The target is YgiN, a bacterial quinol monooxygenase. The site on it is a largely helical surface bordered by a loop and a strand, where exposed hydrophobic side chains lie among lysines and glutamates.

Target sequence: MKTMNNTIHIVVELVAQEGKFDEMKDIFSELASATREEKGVISYSFIEDENRKNTLLSVEEWQDEESEKKHWDTPHLKSALKKANEVFASEPIVHKGKKII

The binder is a nanobody with this starting sequence: QVQLQESGGGLVQAGGSLRLSCAASGRTSSILSMGWYRQAPGKEREFVATINDDGGTKYADSVKGRFTISRDNAKNTVYLQMNSLKPEDTAVYYCAALLIYTDDYTGNTKVYLYWGQGTQVTVSS

Folding the sequences together gives this model.
């Protein structure tokens, strides 16, 4: 096989204040629904971290860097962050990478 | 880069009013939301109010009807008008700003939540 997948992979760590985790899940569930309609999204999911309370991890795969960059400019992403402002315990941590294994 | 400077805290009797200000500097048009949080001794920091770049506002249930957040766009300043103050409103009030920044040449995006140093509000009975 000659060509490896050159997709962009994103993981975002999102931590909610105590008592706000369900609200955070609802906000990002709505974001996921809107994000699935973007050009260039391959997959866009959230998982609960089993070892850290109140923690969601996004697991994202984008066709290319341009698609991933455009995602950050979308109204639905900005709206989700504005809604989540009241529920975040800490600043989201964004990890961006390319698949090598 | 955003710096936040709070002012307007102080000592007030129950039933009184205070107006807090938060001026943002070094900011670009990247700020999506500004707001106020508070932390009483021995308690976790809690949300008070936010105002978004589109003018939308949101309030904690405990302050609805008593507190009003507003913005002066020309000065990049938000205000918190606090009326009918109660002893349980005693806390350090922090201004916060939420923004997204994408580095132009790396393409990396970060979400920032900047905090001011806080201003003390004390409500005596």
């Amino acid at each position: 096989m000659k060509t490896m997948n050159n997709t962009i992979h994103i993981v975002v760590e999102l931590v909610a204040q105590e008592g706000k985790f369900d609200e955070m899940k609802d906000i990002f569930s709505e974001l996921a629904s809107a994000t699935r309609e973007e050009k260039g999204v391959i997959s866009y999911s959230f998982i609960e971290d089993e070892n850290r309370k109140n923690t969601l991890l996004s697991v994202e795969e984008w066709q290319d860097e341009e698609s991933e960059k455009k995602h950050w400019d979308t109204p639905h992403l900005k709206s989700a962050l504005k809604k989540a402002n009241e529920v975040f315990a800490s600043e989201p941590i964004v990890h961006k990478g390319k698949k090598i294994i | 880069q955003v710096q936040l400077q709070e002012s307007g805290g102080g000592l007030v009797q129950a039933g009184g009013s205070l107006r807090l200000s938060c001026a943002a500097s070094g900011r670009t048009s990247s700020i999506l939301s500004m707001g106020w949080y508070r932390q009483a001794p021995g308690k976790e920091r809690e949300f008070v109010a936010t105002i978004n770049d589109d003018g939308g506002t949101k309030y904690a249930d405990s302050v609805k009807g008593r507190f009003t957040i507003s913005r002066d766009n020309a000065k990049n300043t938000v205000y918190l008008q606090m009326n009918s103050l109660k002893p349980e409103d005693t806390a350090v009030y922090y201004c916060a700003a939420l923004l997204i920044y994408t580095d132009d040449y790396t393409g990396n995006t970060k979400v920032y939540l900047y905090w001011g140093q806080g201003t003390q509000v004390t409500v005596s009975s």

All structures and binding outcomes here are computed predictions, not assay results. Residues are numbered sequentially along each chain, without an antibody numbering scheme.

At the start, the binder's CDR3 covers target W72, L81 and P92, while CDR1, CDR2 and the framework meet target K78, K82, N85 and E86. Each candidate is made from the best design so far, the incumbent, and compared with it.

Bearing N108Y and L113F, both in CDR3, the binder is predicted to bind less strongly than the starting design. The tyrosine only grazes target K96, as the asparagine does. The phenylalanine keeps the backbone hydrogen bond to target E91 and adds packing against target N85 and E91. These contacts do not explain the loss, and both changes are dropped.

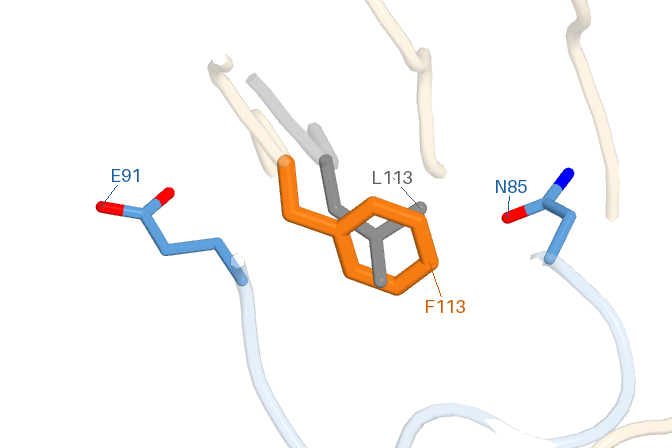
L113F beside target N85 and E91, with the old side chain gray, the new one orange and target residues blue. In every panel, a dashed line is a polar contact in that particular model; the text follows the consensus of the predictions, so the two can differ.

Following K110E and V111T in CDR3, the binder is expected to bind far less tightly, and it cannot be placed reliably on the target. Binder K110 has no steady partner, but V111 rests against target W72 and P92. A hydroxyl in that nonpolar patch may be costly, as may the charge reversal next door. Neither change is kept.

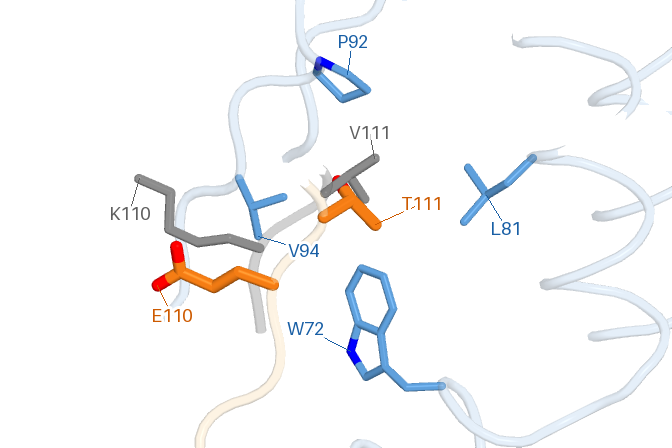
V111T and K110E with target W72, L81, P92 and V94.

Predicted binding after L32E in CDR1 is far worse than that of the incumbent, which stays. The leucine lies against target K78 and K82, whereas the glutamate candidate has no dependable bound arrangement. An acid might seem suited to two lysines, but their long hydrocarbon stems probably offer a surface better matched to leucine.

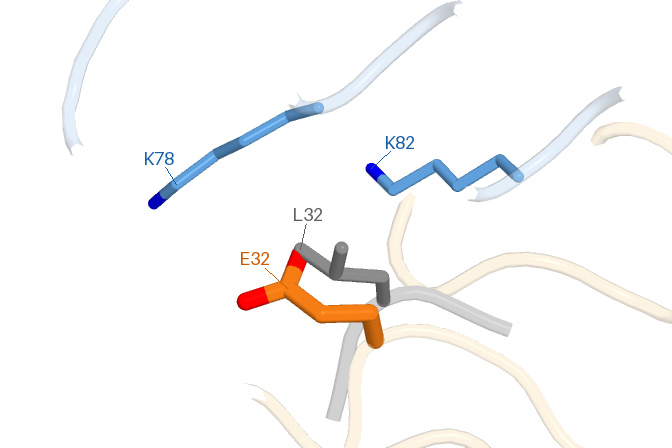
L32E with target K78 and K82.

Bearing T109S in CDR3, the binder is predicted to bind more strongly. Both side chains contact target W72, but with serine, binder N108 gains a hydrogen bond to target K96 and binder V111 reaches target L81. Removing a methyl group may let the surrounding loop settle more favorably. This candidate becomes the incumbent.

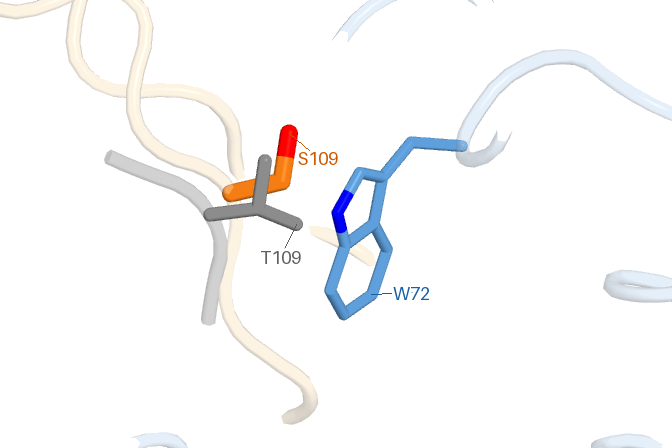
T109S beside target W72.

Following N52S in CDR2 and L113A in CDR3, the binder is expected to bind far less tightly. Serine gives up most of the asparagine's contact with target K82, although binder D54 gains a salt bridge to that lysine. Alanine preserves both the packing and the backbone hydrogen bond with target E91. Lost side-chain bulk at either position could be responsible, and the pair is discarded.

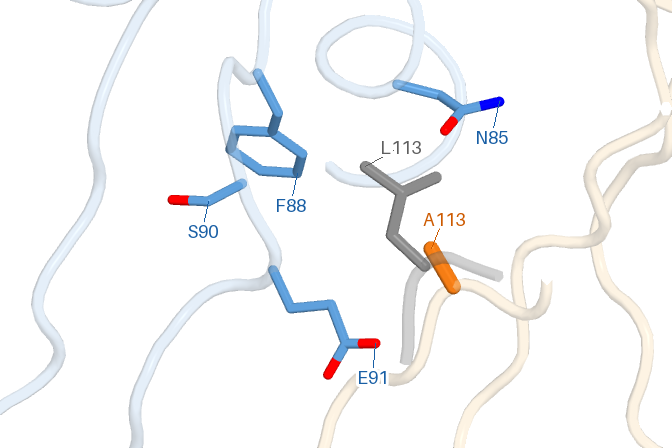
L113A with target N85, F88, S90 and E91.

Computed binding after N108Q and S109T in CDR3 is worse than the incumbent's. The longer glutamine loses the asparagine's hydrogen bond to target K96, and binder S33 loses its bond to target N85. Threonine still meets target W72, but it undoes a favorable change, so glutamine cannot take the blame alone. The incumbent stands.

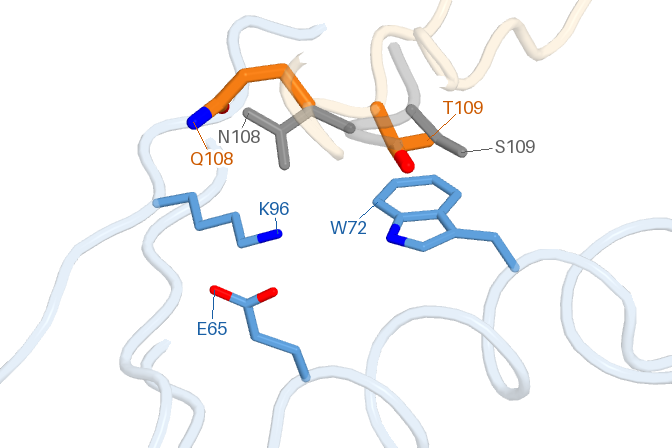
S109T and N108Q with target E65, W72 and K96.

With L32Y in CDR1 and S109L in CDR3, the binder is predicted to bind far less strongly. In the incumbent these positions touch target K82 and W72, respectively, while the candidate's placement is uncertain. Either larger side chain might crowd the interface, and neither is retained.

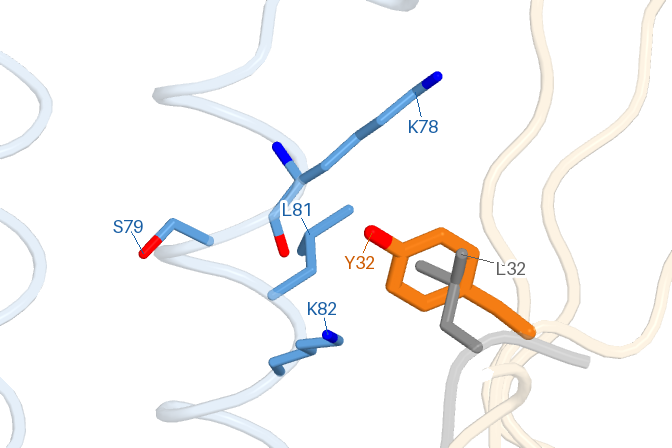
L32Y with target K78, S79, L81 and K82.

Following L98R in CDR3, the binder is expected to bind less tightly. Leucine sits against target L81 and N85. Arginine contacts target L81 and F88, hydrogen-bonds to target N85 and forms a salt bridge with target E91, but binder L113 loses its backbone bond to that glutamate. This loss, or the cost of partly burying a charge, may outweigh the additions, and the candidate is set aside.

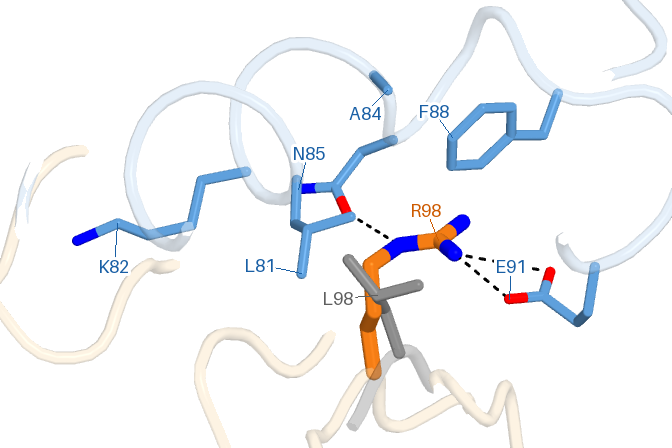
L98R with target L81, N85, F88 and E91.

Modelled binding after S109T and V111I in CDR3 is on par with that of the incumbent, which remains. Threonine stays against target W72, and isoleucine adds target V94 to the valine's contacts. The hydrogen bond to target K96 passes from binder N108 to the backbone of binder G107. Since threonine alone is less favorable than serine, isoleucine may be compensating.

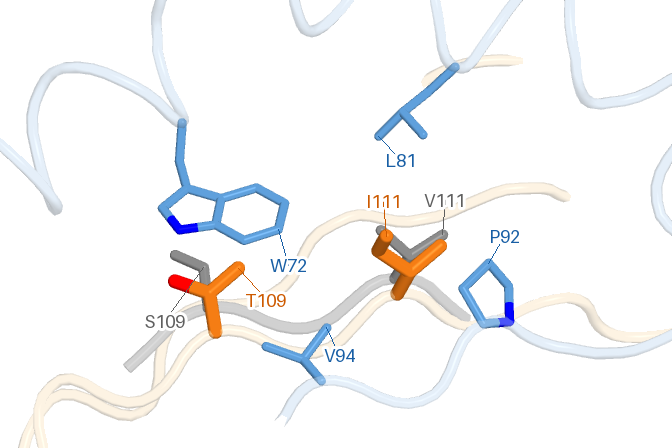
V111I and S109T with target W72, L81, P92 and V94.

Bearing K110R in CDR3, the binder has about the same predicted binding strength. The lysine only brushes target W72, whereas arginine forms a salt bridge with target E91. Pairing charges means giving up some of their interactions with water, which may cancel the benefit here. The change is not adopted.

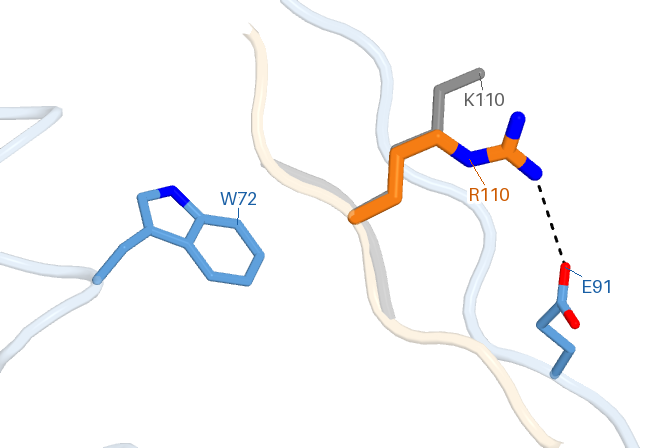
K110R with target W72 and E91.

Following G107Q and V111A in CDR3, the binder is expected to bind far less tightly. Glutamine, like glycine, scarcely reaches target K69. Alanine keeps target W72 and L81 but loses target P92, and the backbone bond from binder L113 to target E91 disappears. An underfilled hydrophobic patch is a plausible cause, though losing glycine's flexibility could also matter. Both changes are dropped.

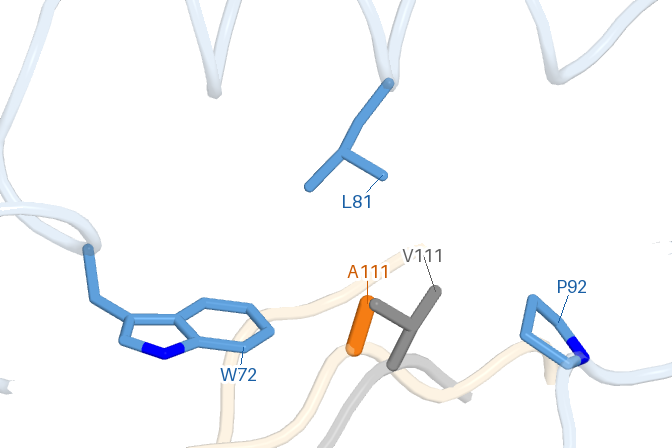
V111A with target W72, L81 and P92.

Predicted binding after V111W in CDR3 is far worse than the incumbent's. Tryptophan retains the valine's contacts with target W72, L81 and P92 and extends to target L14, F28 and F88. Touching more residues need not mean fitting better, and the large ring may strain the packing around it. Valine stays.

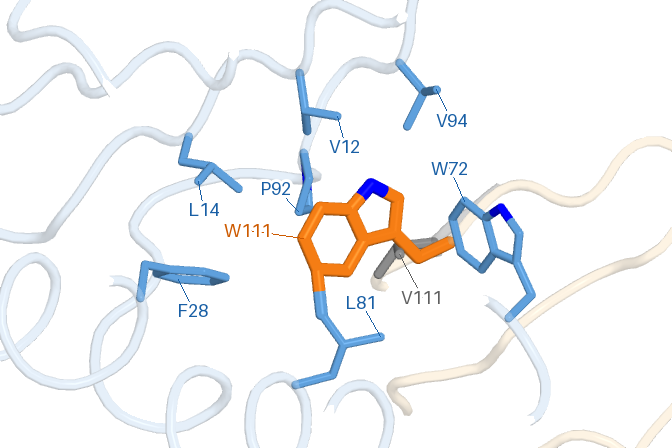
V111W with target L14, F28, W72, L81 and P92.

Bearing S33V in CDR1 and L98R in CDR3, the binder is predicted to bind more strongly. Valine trades the serine's hydrogen bond to target N85 for packing against target K82 and N85. Arginine gives up target L81 and engages target N85, F88 and E91. Binder T50 gains a hydrogen bond to target E86, and binder K58 one to the backbone of target K83, while binder Y37 and L113 lose theirs to target N85 and E91.

Because L98R alone is unfavorable on the same background, S33V appears to drive the gain, either directly or by accommodating the arginine. Both changes join T109S in the new incumbent.

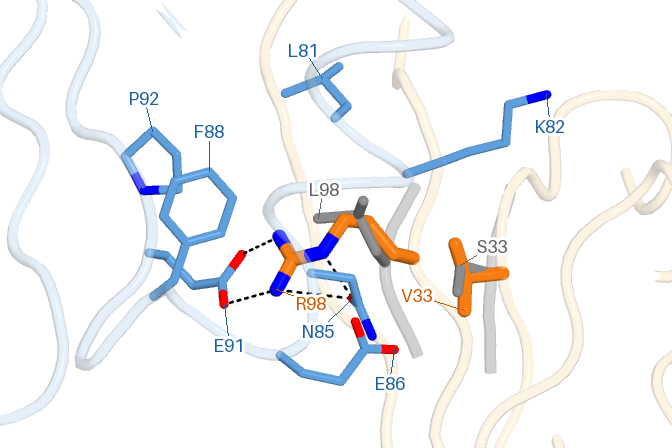
L98R and S33V with target L81, K82, N85, F88 and E91.

Following L32D in CDR1 and N52E in CDR2, the binder is expected to bind far less tightly, and no trustworthy complex emerges. The leucine had covered target K78, L81 and K82, and the asparagine had leaned on target K82. As with L32E, nearby positive charge seems not to repay lost nonpolar contact, though N52E may contribute. The incumbent holds.

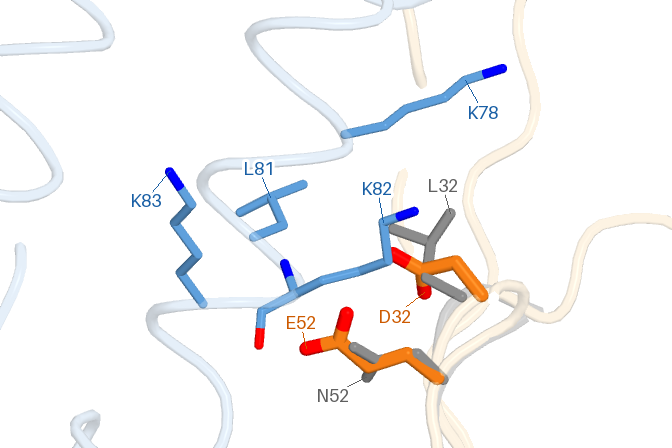
L32D and N52E overlaid on the earlier design's pose, with target K78, L81, K82 and K83.

Computed binding after R98L and Y112R in CDR3 is better than that of the incumbent. The restored leucine nestles against target L81 and F88. The salt bridge to target E91 moves to binder R112, where tyrosine had made only glancing contact. Binder L113 recovers its backbone bond to target E91 and binder K110 meets target V94, although binder K58 releases the backbone of target K83.

The pair seems to divide the work well, with leucine on the nonpolar surface and the charge supplied from elsewhere, but the individual contributions are not separated. Both changes are carried forward.

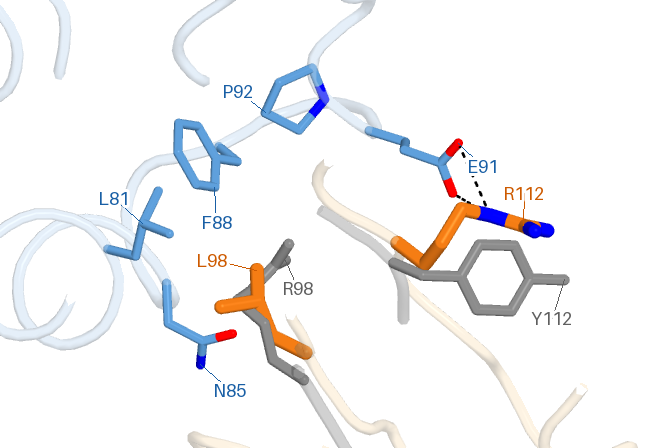
R98L and Y112R with target L81, N85, F88 and E91.

With V33N in CDR1 and K58G in CDR2, the binder is predicted to bind less strongly. Asparagine hydrogen-bonds to target N85 and the backbone of target K82, residues that valine simply lies against. Glycine removes the lysine's salt bridge to target E86, and binder T50 and D54 lose their polar links to target E86 and K82. The losses probably outweigh the new bonds, and neither change is kept.

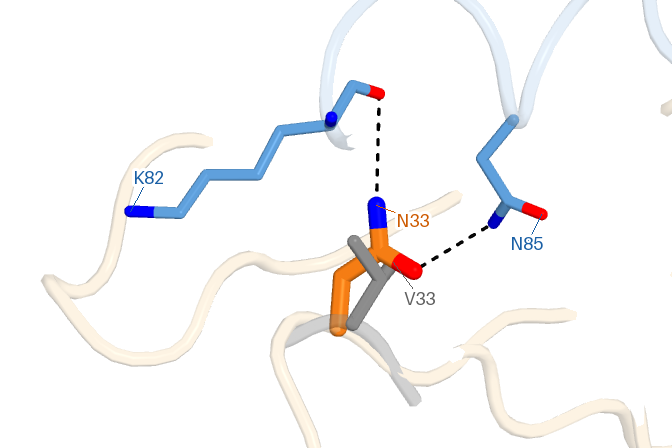
V33N with target K82 and N85.

Following T106S and S109K in CDR3, the binder is expected to bind about as tightly as the incumbent, which stays. Binder position 106 bonds to target K69 through its backbone, so either side chain can plausibly serve. Lysine maintains the serine's contact with target W72, suggesting that binder position 109 can accommodate a long, flexible side chain.

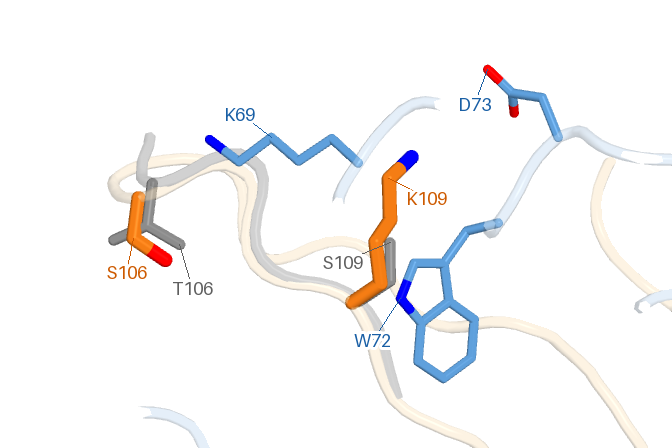
S109K and T106S with target K69, W72 and D73.

Modelled binding after T50V in CDR2 is on par with the incumbent's. Valine loses the threonine's hydrogen bond to target E86 and only skims target N85 and E86, while binder L98 shifts from target L81 to N85. That hydrogen bond apparently adds little on balance. The incumbent keeps its threonine.

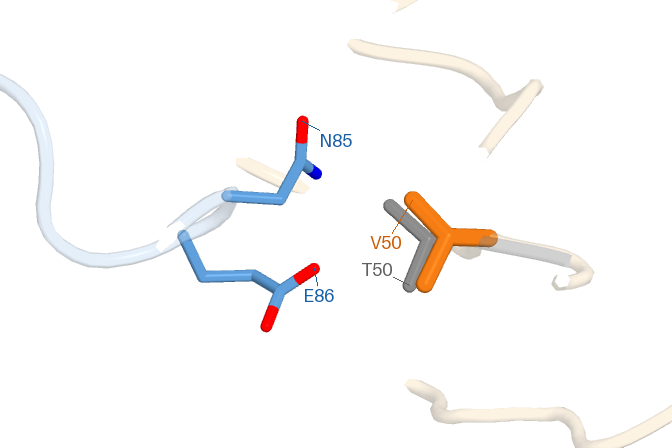
T50V with target N85 and E86.

Bearing L32R in CDR1 and S109I in CDR3, the binder is predicted to bind far less strongly. The original residues contact target K78 and L81, and target W72, respectively, but the candidate has no well-defined position. Arginine could be repelled by the target's lysines, and branched isoleucine could disturb CDR3. Both changes are rejected.

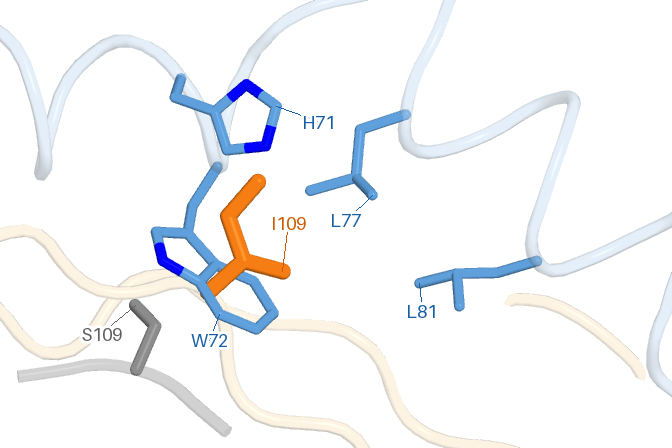
S109I overlaid on the earlier design's pose, with target H71, W72, L77 and L81.

The best design overall carries S33V, T109S and Y112R. It is predicted to bind far better than the starting nanobody, and its interface is modelled with confidence.

Final sequence: QVQLQESGGGLVQAGGSLRLSCAASGRTSSILVMGWYRQAPGKEREFVATINDDGGTKYADSVKGRFTISRDNAKNTVYLQMNSLKPEDTAVYYCAALLIYTDDYTGNSKVRLYWGQGTQVTVSS

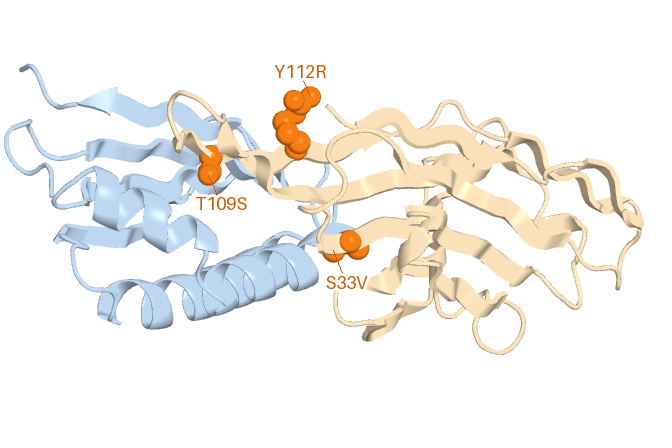
The whole final complex, with the target pale blue, the binder pale orange and side chains that differ from the start as orange spheres.

For this target, the predictions favor medium-sized aliphatic side chains at binder positions 98, 100 and 111, covering target W72, L81, F88 and P92. At binder position 111, valine suits and isoleucine appears tolerated, while candidates with tryptophan, alanine or threonine fare poorly. In CDR1 they favor L32 and V33 against the helical stretch from target K78 to N85. Every candidate replacing binder L32 is far worse, although only glutamate is tried alone. At binder position 109, serine is preferred to threonine, and lysine appears acceptable.

Around this core, the favored design pairs complementary charges: binder D53 and D54 with target K82, binder K58 with target E86, and binder R112 with target E91. It also keeps hydrogen bonds from binder Y37, N108 and the L113 backbone to target N85, K96 and E91, respectively. The predictions argue against trading a well-fitted nonpolar contact for a charge, or adding bulk merely to touch more of the target.